The starting design is a 118-residue nanobody (VHH) that sits against several loops and a stretch of helix on a glutathione peroxidase-like protein from Atheta coriaria. All structures and binding outcomes here are computational predictions, not measurements.

Target: MSQRVTRSAAAAGGKKPTLELPMEAKKVSKPKKTPTAKATKKAEETQKTAAIPENGDKAADDSIYAFTANDIKGTPVSLDKYKGHVCIIVNVASRCGHTKINYQQLVDLYEKYADDKGLKILAFPCNQFGAQEPGTPEAICKFVEKYNVKFDMFEKINVNGPNAHPLYKFLSSKLPDPKGKGDKIKWNFTKFIIDVDGKPVERFTPATKPITLVETLNKYW

Starting binder: QVQLVESGGGLVQPGGSLRLSCAASGFTLRNYEVNWYRQVPGQGLEWVTSILDEENIAYADSVKGRFTVSRDNPKSTVSLQMNSLKPEDTGVYYCMAIPYDDYDDIHWGQGTQVTVSS

Folding the sequences together gives this model.
Amino acid sequence: MSQRVTRSAAAAGGKKPTLELPMEAKKVSKPKKTPTAKATKKAEETQKTAAIPENGDKAADDSIYAFTANDIKGTPVSLDKYKGHVCIIVNVASRCGHTKINYQQLVDLYEKYADDKGLKILAFPCNQFGAQEPGTPEAICKFVEKYNVKFDMFEKINVNGPNAHPLYKFLSSKLPDPKGKGDKIKWNFTKFIIDVDGKPVERFTPATKPITLVETLNKYW
Amino acid sequence: QVQLVESGGGLVQPGGSLRLSCAASGFTLRNYEVNWYRQVPGQGLEWVTSILDEENIAYADSVKGRFTVSRDNPKSTVSLQMNSLKPEDTGVYYCMAIPYDDYDDIHWGQGTQVTVSS
Repeated sequence: MSQRVTRSAAAAGGKKPTLELPMEAKKVSKPKKTPTAKATKKAEETQKTAAIPENGDKAADDSIYAFTANDIKGTPVSLDKYKGHVCIIVNVASRCGHTKINYQQLVDLYEKYADDKGLKILAFPCNQFGAQEPGTPEAICKFVEKYNVKFDMFEKINVNGPNAHPLYKFLSSKLPDPKGKGDKIKWNFTKFIIDVDGKPVERFTPATKPITLVETLNKYW
Repeated sequence: QVQLVESGGGLVQPGGSLRLSCAASGFTLRNYEVNWYRQVPGQGLEWVTSILDEENIAYADSVKGRFTVSRDNPKSTVSLQMNSLKPEDTGVYYCMAIPYDDYDDIHWGQGTQVTVSS
């Protein structure tokens, strides 16, 4: 039997003011003591600037190759460099319960299949889910060193909303959530499989362990 | 009725300890990632820790070594043991549960106040 009233707080029905993950934080953050809001604003501003070099006319094809994204060092990378490779594109975070298992298994996949099958993994840090990736590029690079990451780390971006990187607007529009819950990215570690022609072919939830993707990857190499 | 309820907050002196609890009713936490956040007055929301299971836990640098998160799936609870508390740990602590298989079904607690003051 459910009741309206909780044991301690009584007031609200389990819903609270949404802890909005700022895609664009309010301008008025001031204090220095815990600069999480400032770091979030800085990362979002950098991502916004980095998204400028995209070319919308090239995105008319069903392919990631029309897009450019900055790597973790801020250098623009045309995604046509991935022609002929099956890719995993994944939004990542260093402070999620899913972080350890995903990084470990993505590294394992890359070690096994990068040379043998030409697998590429494109990892995009994103702070939009639970504010779980607030760090600078330097902090993110230091974090991934402990997993011995050798696949491609990109600059932190937004994946949802008006400031979402064009690549993610494209991916979301082509492959809606596998649970039928719309097209937006739902949480950290959402996976997209890209075929050798740059076409998004499958999308997987954060709960999907990377090692289980092998069955799907086998369909496309 | 689906609810998360935090408890265990209070006033404590610097160096003291508190144990927060996050209890689910109307659902089980078995297939949920649970997060703790805190809202510090005059500052934004700060992530504190995430737990998927005993082998998959993450902590903010500011609390690492002082805070320990654990879960008890049979009781549908997550606990946050907070040791060596500092005035900077003062804030409202919220738990949040997000299911592995339905990311639109995020649950937030109402919050519990932690005050560290001499």

Numbering runs sequentially along each chain, not by an antibody scheme. The binder's CDR1 and CDR2 meet target Gln132 and the segment from Arg95 to Ile101. CDR3 gathers around target Trp187 and pairs with Lys181 and Lys186, while framework residues reach target Leu19, Arg95 and Gly130. Each mutant is made from the template, meaning the best design so far, and is compared with it.

S50L, in CDR2, is disfavored by the calculation. Binder Ser50 rests on target Cys96 and hydrogen-bonds to Gln132 and the Arg95 backbone. Leucine lies along Arg95 to Gly97 but has no hydroxyl to make those bonds. The binder shifts, and its Glu55 and Asn56 lose their hydrogen bonds to the target helix, suggesting that the added bulk displaces CDR2.

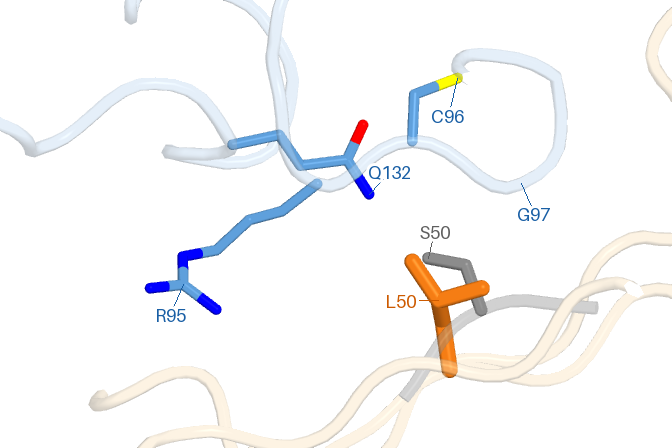
S50L beside target Arg95, Cys96, Gly97 and Gln132, with the old side chain gray, the new one orange and target residues blue. Here and below, any dashes link polar atoms that lie close in one sampled model; some don't hold up in repeat predictions, and the text doesn't count them.

L52R, also in CDR2, is strongly disfavored. Binder Leu52 lies against target Gly97 and His98, whereas the arginine mutant cannot be placed reliably on the target. A long, charged side chain may be a poor fit for this close contact, though there is no dependable structure to show it.

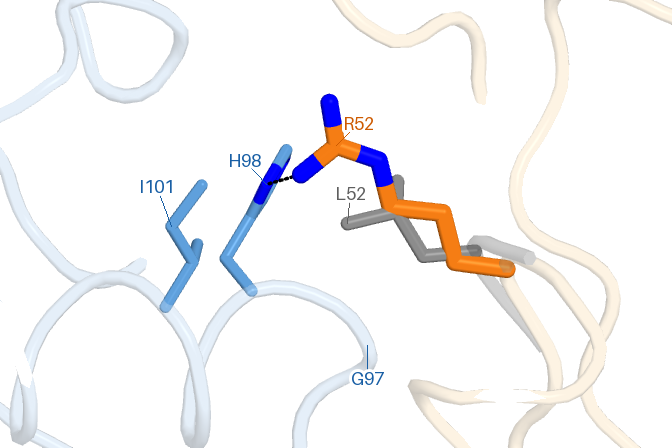
L52R with target Gly97, His98 and Ile101.

Y100M, in CDR3, is favored and becomes the template. Binder Tyr100 only grazes target His98 and Ala207, while methionine settles against His98 as the pose adjusts. Its flexible chain probably fits against the histidine more easily than a rigid ring does.

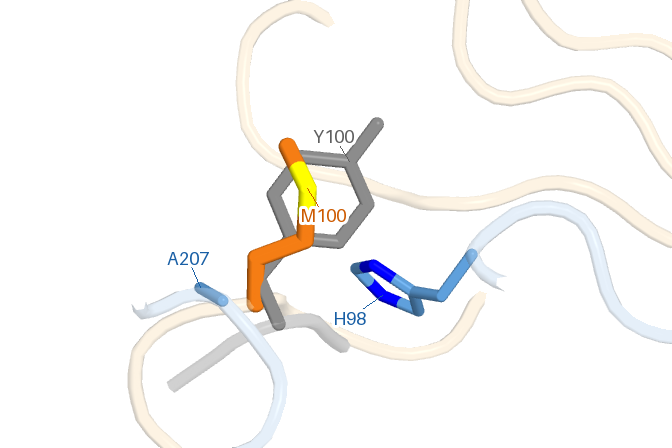
Y100M near target His98 and Ala207.

S50I is heavily disfavored. In the template, binder Ser50 touches target Cys96 and hydrogen-bonds to Gln132; with isoleucine, the calculation finds no trustworthy arrangement of the complex. The branched, nonpolar side chain plausibly crowds a site that suits a small hydroxyl.

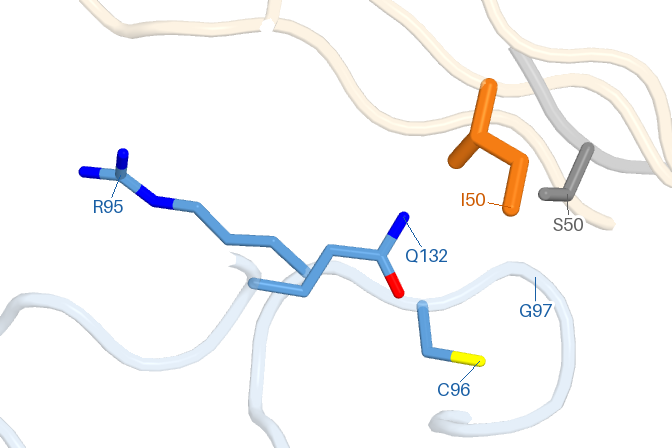
S50I among target Arg95, Cys96, Gly97 and Gln132.

N35L, in CDR1, is disfavored by a wide margin. The amide of binder Asn35 hydrogen-bonds to target Gln132, and leucine, though similar in size, can only lean against it. Binder Tyr103 also loses its bond to the target Ala207 backbone. Gln132 appears to need a polar partner here.

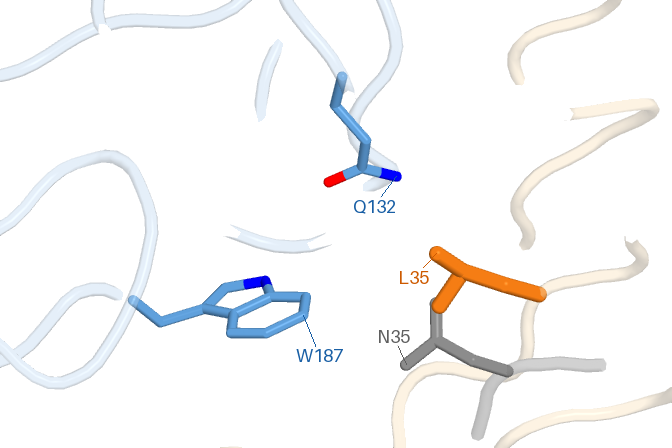
N35L with target Gln132 and Trp187.

I98V, in CDR3, is favored, and it joins Met100 in the template. Both side chains contact target Trp187, but valine is one carbon smaller. In the shifted pose, binder Ile106 also reaches Trp187, and binder Trp47 gains a hydrogen bond to the target Arg95 backbone. Trimming the side chain may let the surrounding surfaces seat better.

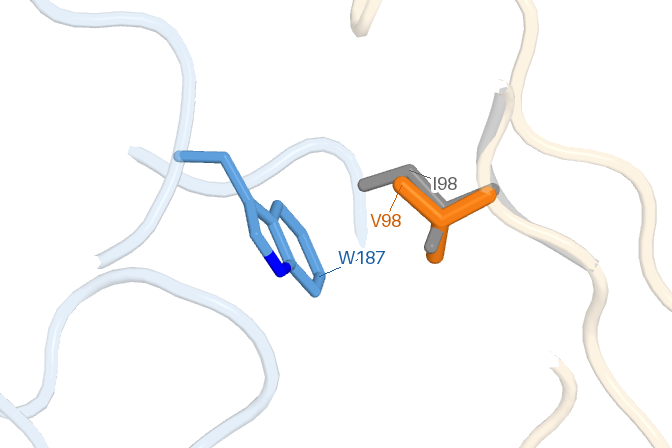
I98V beside target Trp187, with the old binder laid onto the new pose.

I106K, further along CDR3, is strongly disfavored. Lysine keeps the contact that isoleucine makes with target Trp187, but the binder moves and its Trp47 loses the bond to the target Arg95 backbone. The cost may lie in how this version of the loop accommodates lysine.

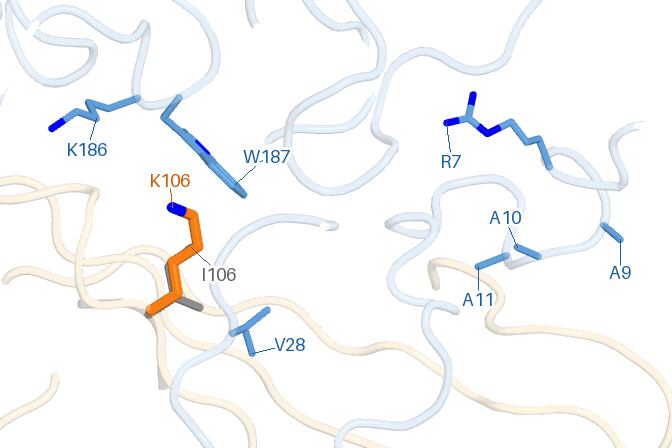
I106K with target residues including Arg7, Lys186 and Trp187.

L52F, Y103V and D104G, made together, are sharply disfavored. In the template, binder Tyr103 lies against target Lys186, Trp187 and Pro206 and hydrogen-bonds to His98 and the Ala207 backbone, while binder Asp104 forms a salt bridge with Lys186. Neither Val103 nor Gly104 holds a lasting contact, and Phe52 keeps target Gly97 but loses His98. Hydrogen bonds from binder Glu33 and Trp47 also disappear. The CDR3 losses are a likely cause, although this mutant cannot separate the edits.

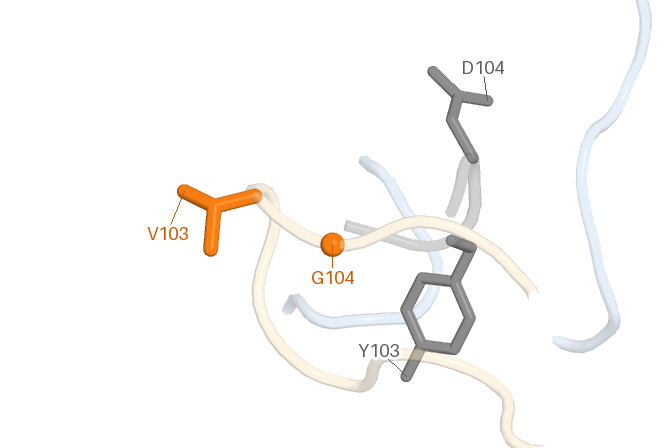
Y103V and D104G, with the old binder laid onto the new pose and no target residue close enough to draw.

P99G, in CDR3, is neither favored nor disfavored, so the template keeps proline. Neither residue makes a stable contact with the target. Glycine allows more backbone freedom, and binder Ile106 slips off target Trp187, with no evident net cost.

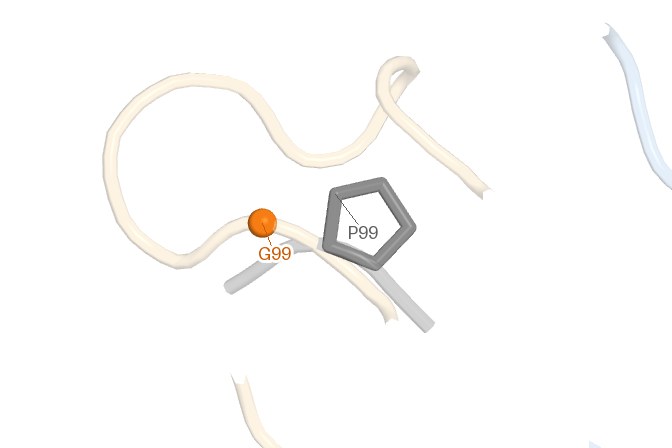
P99G, with no target residue near enough to show.

S50W is strongly disfavored by the calculation. In this template, binder Ser50 simply rests on target Cys96. Tryptophan keeps that contact, adds Gly97 and hydrogen-bonds to the Arg95 backbone. Elsewhere, however, binder Glu33 and Trp47 lose their bonds to target Trp187 and Arg95, and binder Leu45 leaves target Leu19. The large ring seems to gain local contact by disturbing the wider fit.

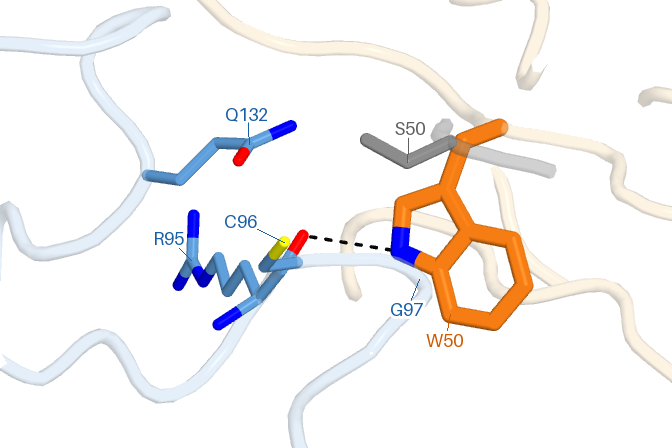
S50W next to target Arg95, Cys96, Gly97 and Gln132.

P99G, M100T and I106K are favored as a set, and all three enter the template. Gly99 stays clear of the target, Thr100 only brushes target His98 and Ala207, and Lys106 takes over the contact with target Trp187. Binder Tyr103 now presses against target Ala207, while binder Trp47 loses its bond to the target Arg95 backbone. Since P99G alone is neutral and I106K alone is strongly disfavored, the edits appear to depend on one another, perhaps through loop shape. No single one can take the credit.

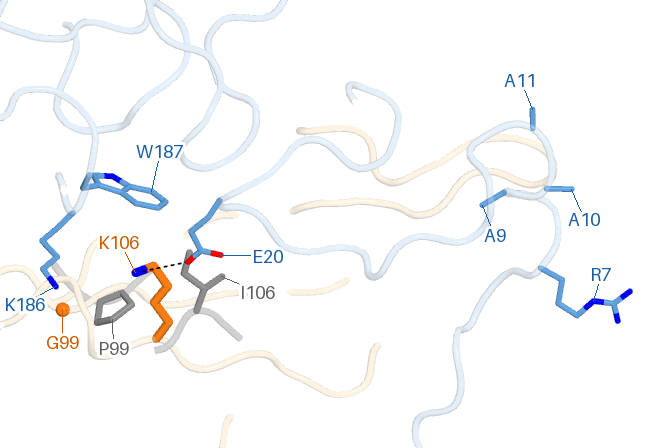
I106K and P99G with target residues including Arg7, Glu20, Lys186 and Trp187.

V98E is heavily disfavored. Glutamate still touches target Trp187, as valine does, but binder Met96 comes away from that ring and binder Trp108 from target Leu19. A carboxylate is costly to shield from water, which may explain why it unsettles this nonpolar cluster.

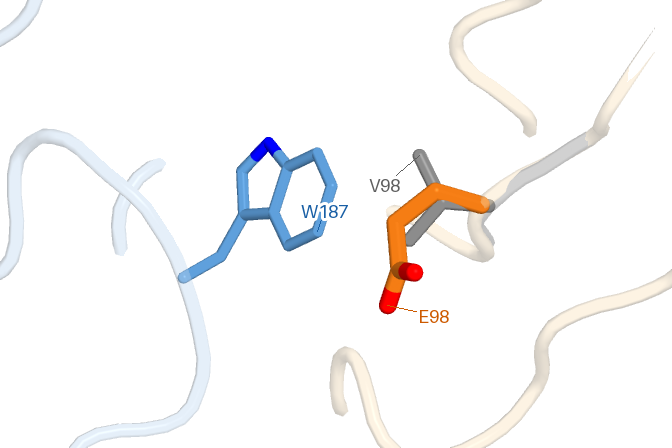
V98E beside target Trp187.

Y103W is disfavored by a large margin. Tryptophan covers target Lys186, Trp187, Pro206 and Ala207 as tyrosine does, and it reaches Thr205 too. It loses contact with His98, however, and makes neither the hydrogen bond to that residue nor the one to the Ala207 backbone. Extra aromatic surface apparently cannot replace these polar links.

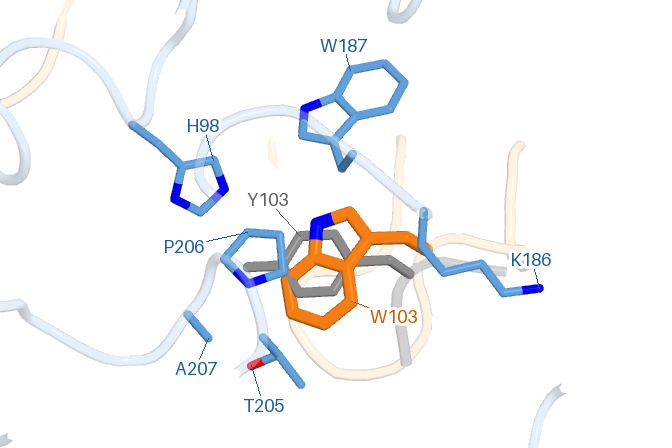
Y103W among target His98, Lys186, Trp187 and Thr205 to Ala207.

S50M is strongly disfavored. Methionine touches target Cys96 and Gly97 but gives up serine's hydrogen bond to Gln132. Binder Glu33 switches its bond from target Trp187 to Gln132, and binder Asn56 loses its bond to target Ile101. A new salt bridge from binder Asp61 to target Arg95 does not compensate. Even a flexible side chain seems too large here.

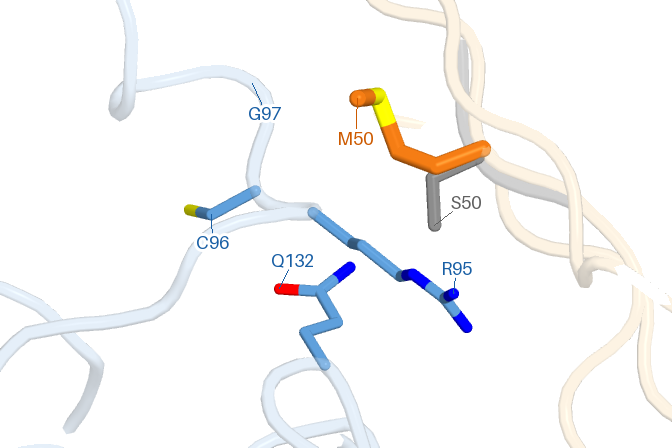
S50M with target Arg95, Cys96, Gly97 and Gln132, the old binder laid onto the new pose.

D105N, in CDR3, leaves the calculated outcome about the same and is not carried forward. Neither aspartate nor asparagine engages the target consistently, so this charge seems dispensable. Binder Trp108 parts from target Leu19 without a clear penalty.

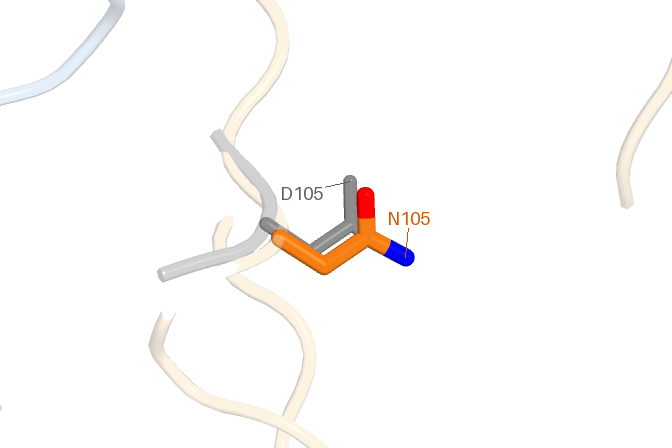
D105N, with no target residue close enough to draw.

T100S is disfavored. Serine, like threonine, only skims target His98 and Ala207, so the direct contacts explain little. Binder Ser50 gains a bond to the target Arg95 backbone, but binder Tyr103 no longer presses against Ala207. Threonine's methyl group may help position the loop.

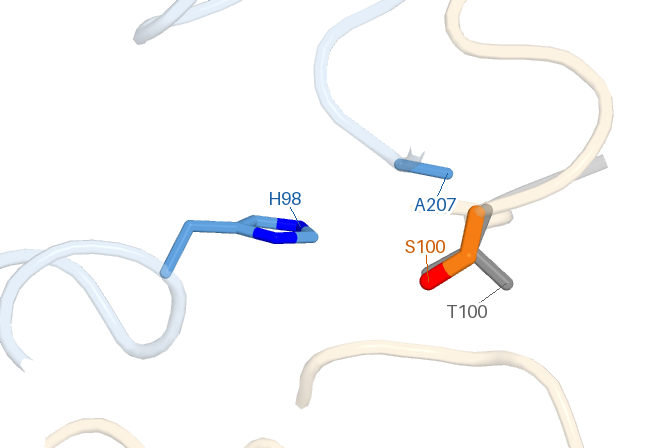
T100S near target His98 and Ala207.

D104H is sharply disfavored. Binder Asp104 lies against target Lys186 and forms a salt bridge with it, whereas the mostly neutral histidine scarcely reaches the lysine. Loss of the charge pair is the simplest explanation.

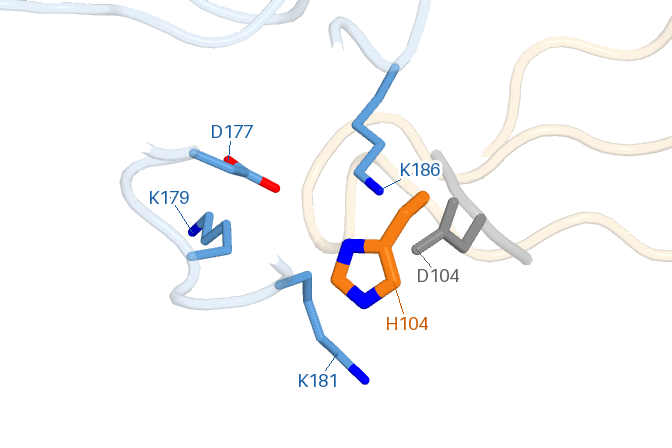
D104H with target Asp177, Lys179, Lys181 and Lys186.

Y103H is strongly disfavored by the calculation. The smaller ring still meets target Lys186, Trp187 and Pro206 but loses His98 and Ala207, hydrogen bonds included. Together with the tryptophan mutant, this suggests that tyrosine's reach and hydrogen-bonding geometry matter beyond its being aromatic.

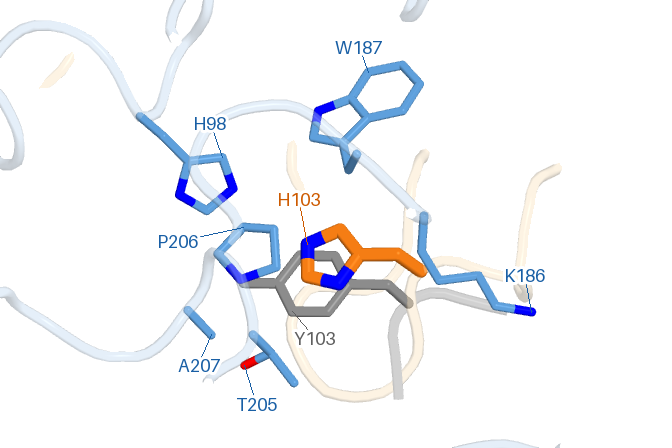
Y103H among target His98, Lys186, Trp187 and Thr205 to Ala207.

The best design carries I98V, P99G, Y100T and I106K relative to the start, all in CDR3. The calculation strongly favors it over the starting design and predicts its interface with confidence.

Final binder: QVQLVESGGGLVQPGGSLRLSCAASGFTLRNYEVNWYRQVPGQGLEWVTSILDEENIAYADSVKGRFTVSRDNPKSTVSLQMNSLKPEDTGVYYCMAVGTDDYDDKHWGQGTQVTVSS

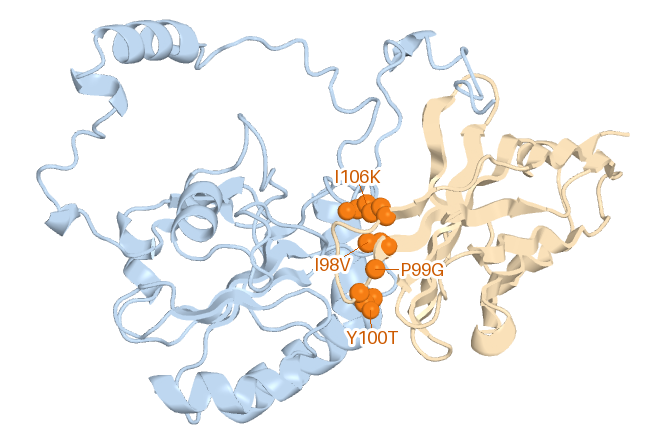
The whole final complex, with the target pale blue, the binder pale orange and side chains that differ from the start as orange spheres.

Against this target, the predictions favor a CDR3 fitted around target Lys186 and Trp187. Binder position 103 needs tyrosine, which lies on that surface while bonding to target His98 and the Ala207 backbone. Position 104 does best with aspartate facing Lys186, and position 98 with a small nonpolar side chain, valine, against Trp187. Binder Gly99, Thr100 and Lys106 are favored as a group, and the lysine should not be assumed to help alone. Position 105 tolerates losing its charge.

On the other side of the interface, the predictions favor keeping binder Asn35 as a hydrogen-bond partner for target Gln132, a small serine at position 50 beside target Cys96, and leucine at position 52 against target Gly97 and His98. They argue against bulk at position 50, arginine at 52, an acidic group at 98, and trading the hydrogen bonds at 35 or 103 for nonpolar contact.